User: How does a small helical binder fit a site where exposed aromatic and aliphatic groups sit among acidic side chains and backbone groups that need hydrogen bonds? The target is a ResA-type thiol-disulfide oxidoreductase from Gammaproteobacteria.

Target: MIRNRNWLATIALTFAAATCCIGLSGNALAKSAGGAAKDFTLKANNGKNVRLSDLRGQVVMLNFWASWCGPCRQEMPLLDALYKKYSPAGFTLLGVNVEADPKEADALLKELPVSFPVLYDTTSKVSEAYKVDAMPSSVLIDCDGKVSYIHKGYKPGDEKEYKKRVKELIRSCSM

Starting 64-residue minibinder: DEEELRQLREVLKNEVLYPDPKETPQERRLRLAYILDQILEYRVRKGKITEEEAEARREAFRAQ

Modelled complex:
């Protein structure tokens, strides 16, 4: 009996949890002030490395996305507009792709180009460090490098909340 | 539409039975969570479950 091939039990638990209807409510989390944002360095789509701690002094949004995620694709033009509008005021947006193989992500970016840097988390270490558990997920980081806001998922209109919070964080930086 | 739900369920079944060998465990977890989310969203839209029930199922999956 191969211990490492107990996938049937693992998959069954995943299905059971996915189909189980337990009456305890979990709130859709559109918040969570956290501690210091975990630092990382990832390669961007322009070939250069981007280190999060090098962006201190700016408000930073991390957007965790994948090419197989419809709402992620739907959200990208709106995120690009947000980036273009507020980047002159000290805002950076980083599109963190969670795919181990970036081929499909690169194909999507050809069809749907964005102005913000796209970073490749091919080992999943960054998405794990940020405990990403929904697609997409957006993490807002203040200019002191502290997590201010986490948004799980995307529905049309959520970008209004992004804009509100980005403006608030820029104002609090007194920059 | 029942056809949309059937297609989503078939996608979920295939992801469970035939995982992409290139995925990390984290990417696989995120993909499965995404597919579940699409199924739950459909069921809420059709009045089959409440949003509260859907969120409970999302949280149960995330806790794994």
């Amino acid at each position: 009996m191969i211990r490492n091939r107990n996938w049937l039990a693992t998959i069954a638990l995943t299905f059971a949890a996915a189909t189980c209807c337990i009456g305890l409510s979990g709130n859709a989390l559109a918040k969570s002030a956290g501690g210091a944002a975990k630092d990382f360095t990832l390669k961007a789509n322009n070939g250069k490395n981007v280190r999060l701690s090098d962006l201190r002094g700016q408000v930073v949004m991390l957007n965790f996305w994948a090419s197989w995620c419809g709402p992620c694709r739907q959200e990208m033009p709106l995120l690009d507009a947000l980036y273009k509008k507020y980047s002159p005021a000290g805002f950076t947006l980083l599109g963190v792709n969670v795919e181990a193989d970036p081929k499909e992500a690169d194909a999507l970016l050809k069809e749907l180009p964005v102005s913000f840097p796209v970073l490749y988390d091919t080992t999943s270490k960054v998405s794990e460090a940020y405990k990403v558990d929904a697609m997409p997920s957006s993490v807002l980081i203040d200019c002191d490098g502290k997590v201010s806001y986490i948004h799980k998922g995307y529905k049309p209109g959520d970008e209004k909340e992004y804009k509100k919070r980005v403006k608030e964080l820029i104002r609090s930086c007194s920059m | 539409d029942e056809e949309e739900l059937r297609q989503l369920r078939e996608v979920l079944k295939n992801e469970v039975l035939y995982p992409d060998p290139k995925e990390t465990p984290q990417e696989r977890r995120l993909r499965l969570a995404y597919i579940l989310d699409q199924i739950l969203e459909y069921r809420v839209r059709k009045g089959k479950i409440t949003e509260e029930e859907a969120e409970a199922r999302r949280e149960a999956f995330r806790a794994q």

Expert: It has to cover the nonpolar surface while satisfying the polar groups it shields from water. Every structure and effect here comes from a prediction, with no experimental confirmation.

User: Can you tell me whether Q26R/L30Y/L36S damages the interface?

Expert: Yes, predicted binding suffers badly. In the binder's second helix, Q26 hydrogen-bonds to target S127 and the V132 backbone, L30 nestles against target W68, V98, V132, D133 and M135, and L36 has no steady partner. The mutant has no reliable placement. Larger side chains may crowd the site, but no single mutation can be blamed.

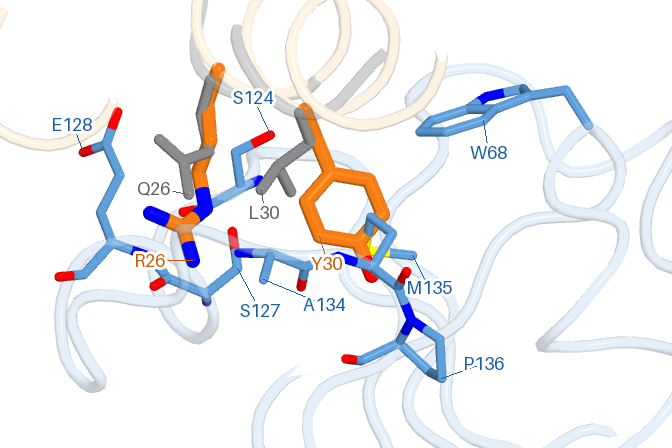
L30Y and Q26R are overlaid near target W68, S127 and M135, with old side chains gray, new ones orange and target residues blue. In every panel, a dashed line is a polar contact in that particular model; some don't hold up in repeat predictions, and the text doesn't count them.

User: Imagine the parent, our best design so far, with E27K/R62H/Q64R. How does its affinity compare?

Expert: Predicted affinity is far lower, with no convincing pose. Binder E27 hydrogen-bonds to target W68 and the A100 backbone, and R62, in the third helix, pairs with target D133; terminal Q64 has no stable contact. Disrupting those polar links may outweigh relieving E27's repulsion from target E99.

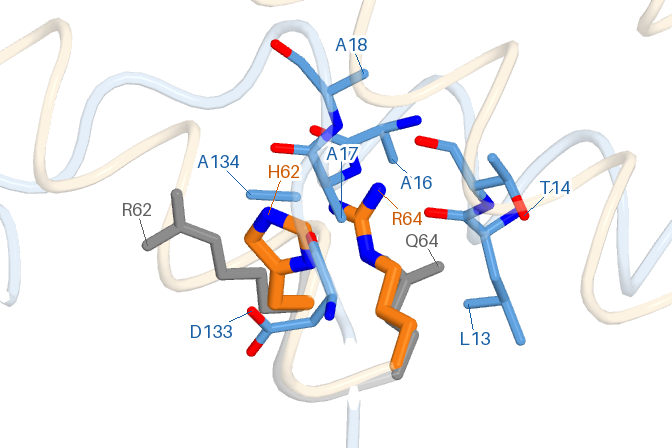
Q64R and R62H are overlaid near target T14, A17 and D133.

User: Is R31V likely to gain or lose affinity?

Expert: It is predicted to lose affinity. R31, in the binder's second helix, lies against target W68, and the mutant's placement is uncertain. Valine is probably too short to cover the indole ring.

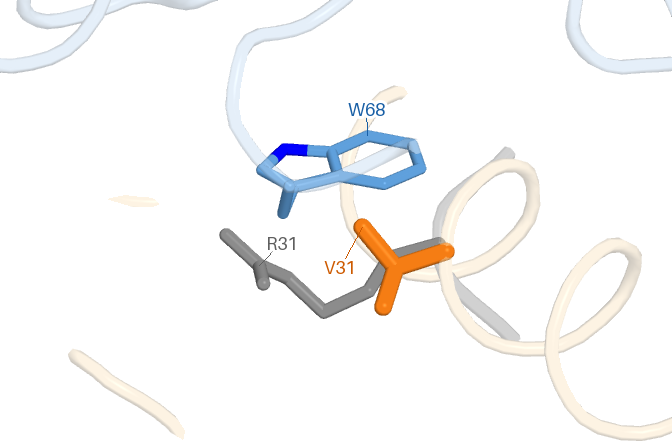
R31V is overlaid beside target W68.

User: Does L30E/L36M improve binding?

Expert: No, it is a large predicted regression, without a dependable pose. Binder L36 has no regular partner, so suspicion falls on placing a carboxylate in L30's largely nonpolar niche beside target D133, though the pair does not isolate that.

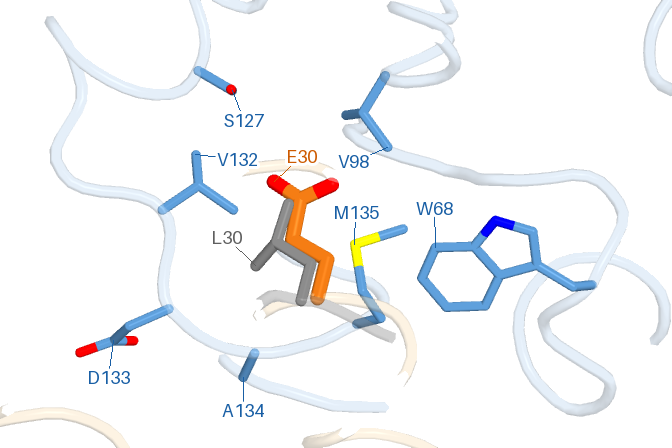
L30E is overlaid among target V98, V132, D133 and M135.

User: Does L32Q/A33S/A56E harm the interface?

Expert: No, predicted binding holds. The pose shifts, and binder S33 hydrogen-bonds to the backbone of target D133, which alanine only grazes. Binder positions 32 and 56 lack steady contacts before and after. With no net gain, the starting design remains the parent.

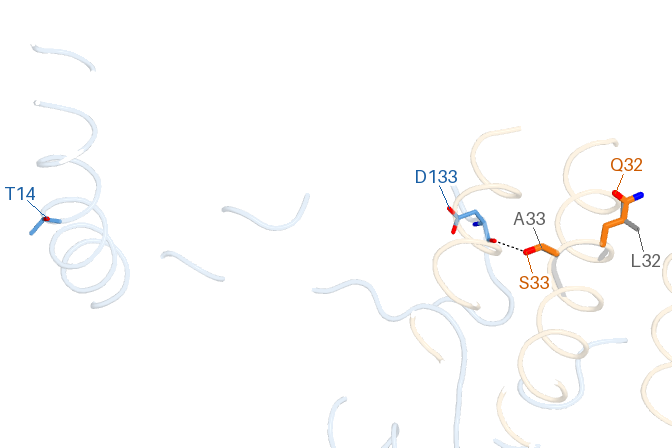
A33S and L32Q appear with target T14 and D133.

User: Suppose only E2D/L5G changes. How does affinity compare?

Expert: Predicted affinity is higher, and this becomes the parent. Neither position, at the binder's N-terminus and in its first helix, holds the target before or after. The pose shifts, bringing binder L36 against target I11, R62 against target K152, and E51 into a salt bridge with target K155. The benefit appears indirect.

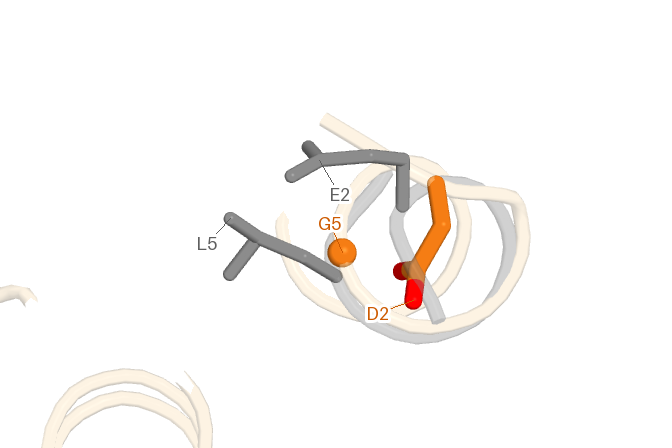
L5G and E2D are shown with the old binder overlaid on the new pose.

User: Would you expect V11M to gain or lose affinity?

Expert: A gain is predicted, and V11M is carried forward. Neither side chain at this first-helix position steadily touches the target. The pose moves again, dropping the packing against target I11 and K152, so the contacts do not explain the gain.

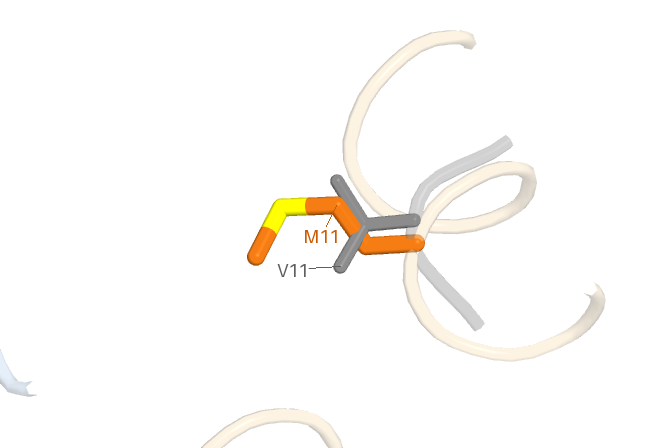
V11M is shown with no target residue close enough to draw.

User: Is L32Y an improvement?

Expert: No, modelled binding weakens. In this parent, binder L32 rests against target W7, a contact tyrosine loses. The larger ring may fit poorly, and new packing of binder E27 on target W68 and binder R62 on target K152 does not compensate.

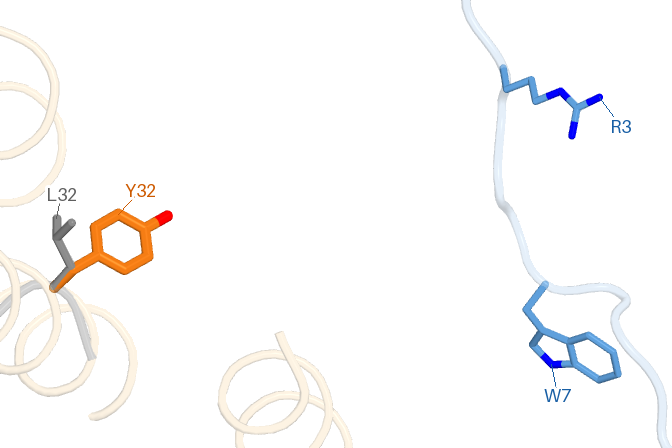
L32Y appears with target R3 and W7.

User: Would L40R/E52L damage the interface?

Expert: No, binding is expected to hold, and the parent stays. Binder position 40 remains unengaged, while position 52 loses its contact with target L24. The shifted pose also lacks the salt bridge from binder R62 to target D133, suggesting neither contact is essential.

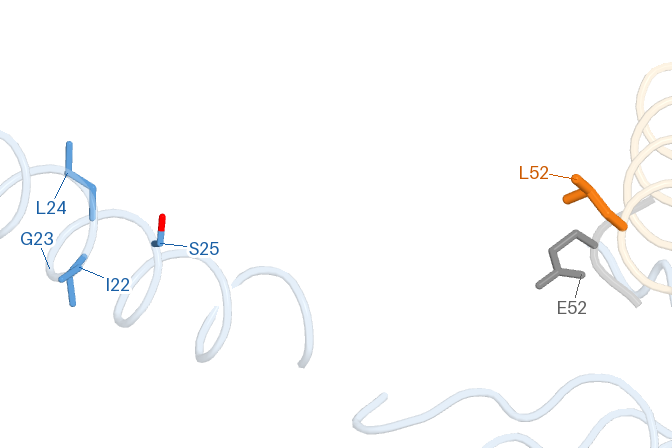
E52L appears near target I22, L24 and S25.

User: Picture the parent with just R62Y. What happens to affinity?

Expert: Computed affinity is lower. Tyrosine still leans on target D133 but trades the salt bridge for a backbone hydrogen bond, and the pose shifts. A cation seems to suit this acidic spot, although the previous mutant loses that bridge without a net cost.

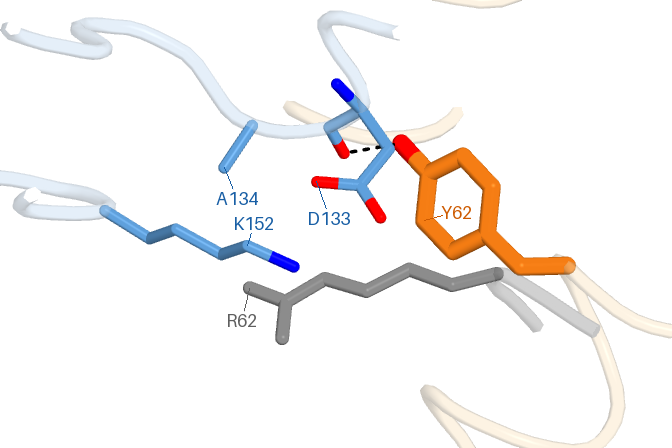
R62Y appears with target D133, A134 and K152.

User: Assess whether E51Q gains or loses affinity.

Expert: Likely neither; predicted affinity holds, and the mutation is not kept. The salt bridge from the binder's third helix to target K155 fades to a glancing contact. Such pairs can add little when water competes for both charges.

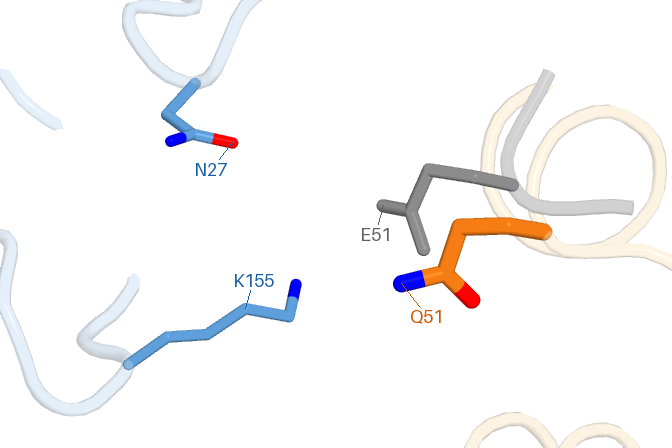
E51Q appears with target N27 and K155.

User: Does I39F/E53R bind better?

Expert: No, it is predicted to bind far worse. Binder I39 contacts target F15, and binder E53 contacts target C21. Both contacts vanish as the pose shifts, along with the salt bridge to target D133. Phenylalanine may be too bulky, but the two effects cannot be separated.

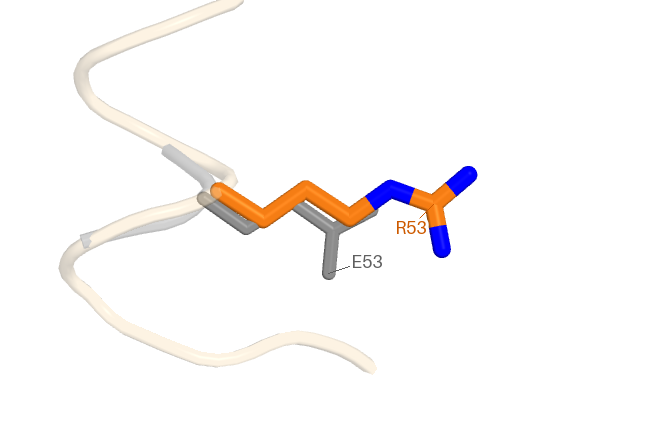
E53R is shown with the old binder overlaid on the new pose.

User: Can you tell whether Q7R/E53K/R57L hurts the interface?

Expert: It is predicted to help, and this becomes the parent. Binder position 7 stays unengaged, position 53 leaves target C21, and position 57 brushes target F15 instead of T14 and A17. In the shifted pose, binder R9 meets target W7 and binder L12 meets target T10 and T14. Recruiting the first helix may explain the gain.

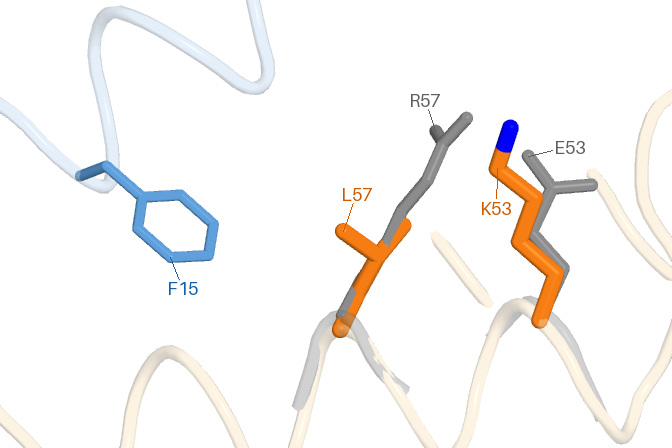
R57L and E53K appear near target F15, with the old binder overlaid.

User: Imagine a version differing only by Y42A. How does it compare?

Expert: Expected affinity is much lower. Y42, in the binder's second helix, lies against target W7, and alanine loses that contact. As the pose shifts, binder L12 leaves target T10 and T14, and binder R28 leaves target C21. The ring probably steadies the binder along this target helix.

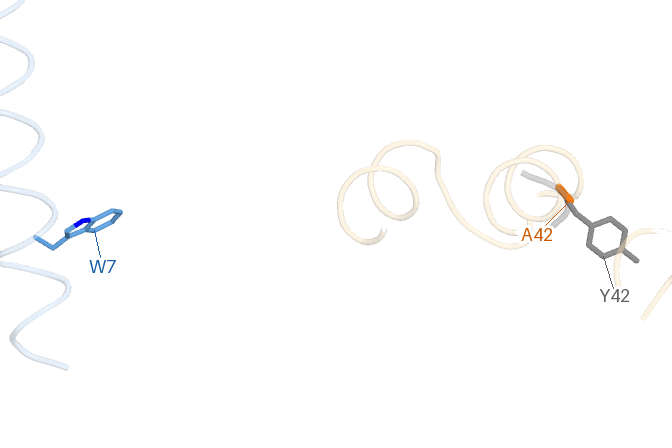
Y42A appears beside target W7.

User: Is affinity likely to rise or fall with L30R?

Expert: It is predicted to fall sharply, leaving no trustworthy pose. Binder L30 sits against target V98, V132, D133 and M135. This lone mutation suggests the niche rejects a long, charged side chain, despite the nearby aspartate.

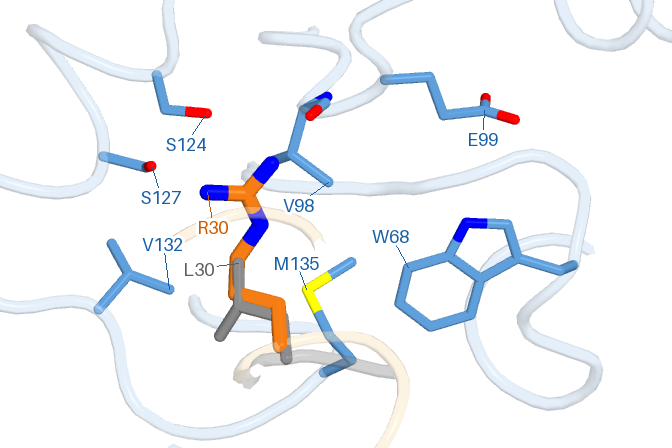
L30R is overlaid among target V98, V132 and M135.

User: Does E27Y/Y34I represent an improvement?

Expert: No, a severe regression is predicted, with placement unresolved. Binder E27 supplies hydrogen bonds to target W68 and A100, while binder Y34 covers target W68, C69 and P71 and hydrogen-bonds to the G70 backbone. Losing either set of contacts could be responsible.

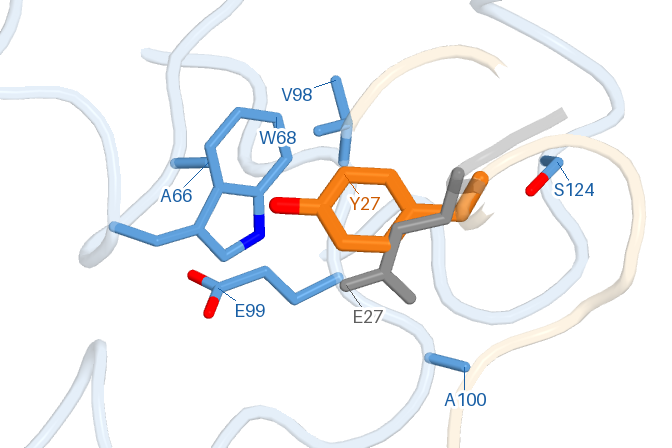
E27Y is overlaid near target W68, E99 and A100.

User: Does E41D damage binding?

Expert: No, modelled binding is about the same, and the parent stays. Either acid in the binder's second helix only skims target K155, so shortening it probably matters little. Binder R58 also approaches that lysine, with no evident net penalty.

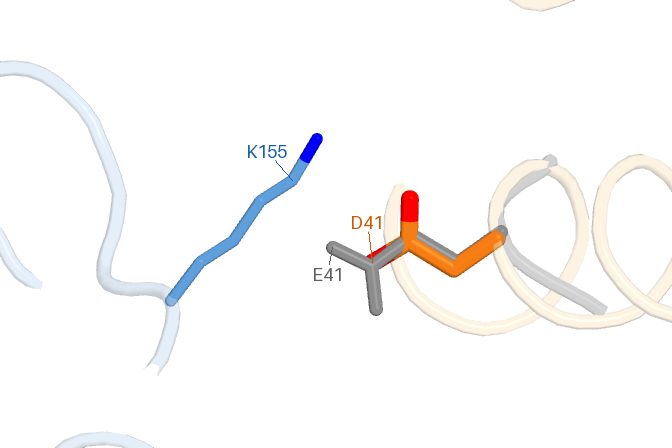
E41D appears beside target K155.

User: How would affinity compare with P25L/L30H/Y34F?

Expert: It is predicted to be far lower, with no settled pose. Binder P25 only grazes target C21. Histidine brings a polar ring to L30's niche, and phenylalanine lacks the hydroxyl that probably links Y34 to target G70. Their separate costs are unknown.

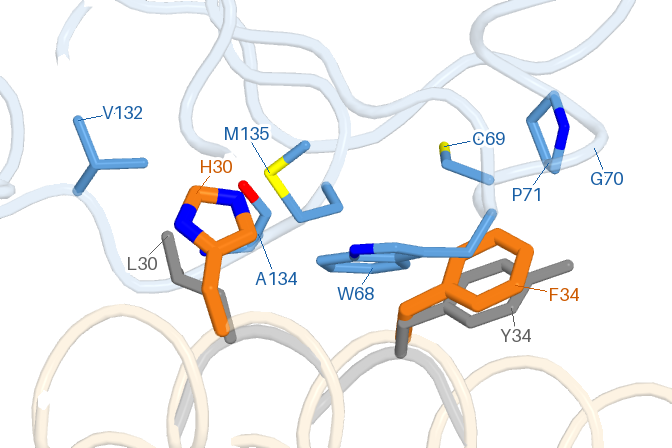
L30H and Y34F are overlaid near target W68, G70, P71 and M135.

User: Which design is best overall, and what does this target want?

Expert: The best carries E2D/L5G/Q7R/V11M/E53K/R57L. Its predicted binding is far better than the start's and its interface is confidently modelled, yet none of its mutated side chains makes a steady target contact.

Sequence: DDEEGRRLREMLKNEVLYPDPKETPQERRLRLAYILDQILEYRVRKGKITEEKAEALREAFRAQ

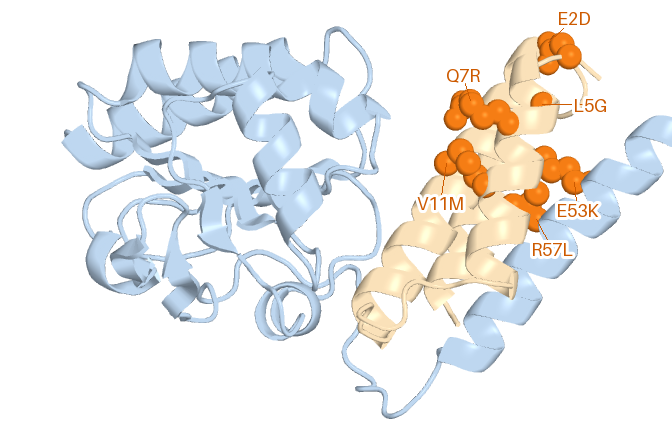
The whole complex shows the target in pale blue, the binder in pale orange and the mutated side chains as orange spheres.

The predictions favor leucine at binder position 30 against target V98, V132 and M135, a long arginine at 31 against target W68, an aromatic at 42 against target W7, and arginine at 62 near target D133. Single mutations support each, as well as leucine over tyrosine at 32. Evidence for the binder's hydrogen-bonding Q26, E27 and Y34, and its aliphatic I39, comes only from combined mutations.

They also appear to favor broad packing along the target helix bearing W7, T14 and F15, here supplied by binder residues including R9, L12, L36 and F61. They disfavor charge or polar rings at binder position 30 and small side chains at 31 or 42, and respond little to conservative changes at 41 and 51.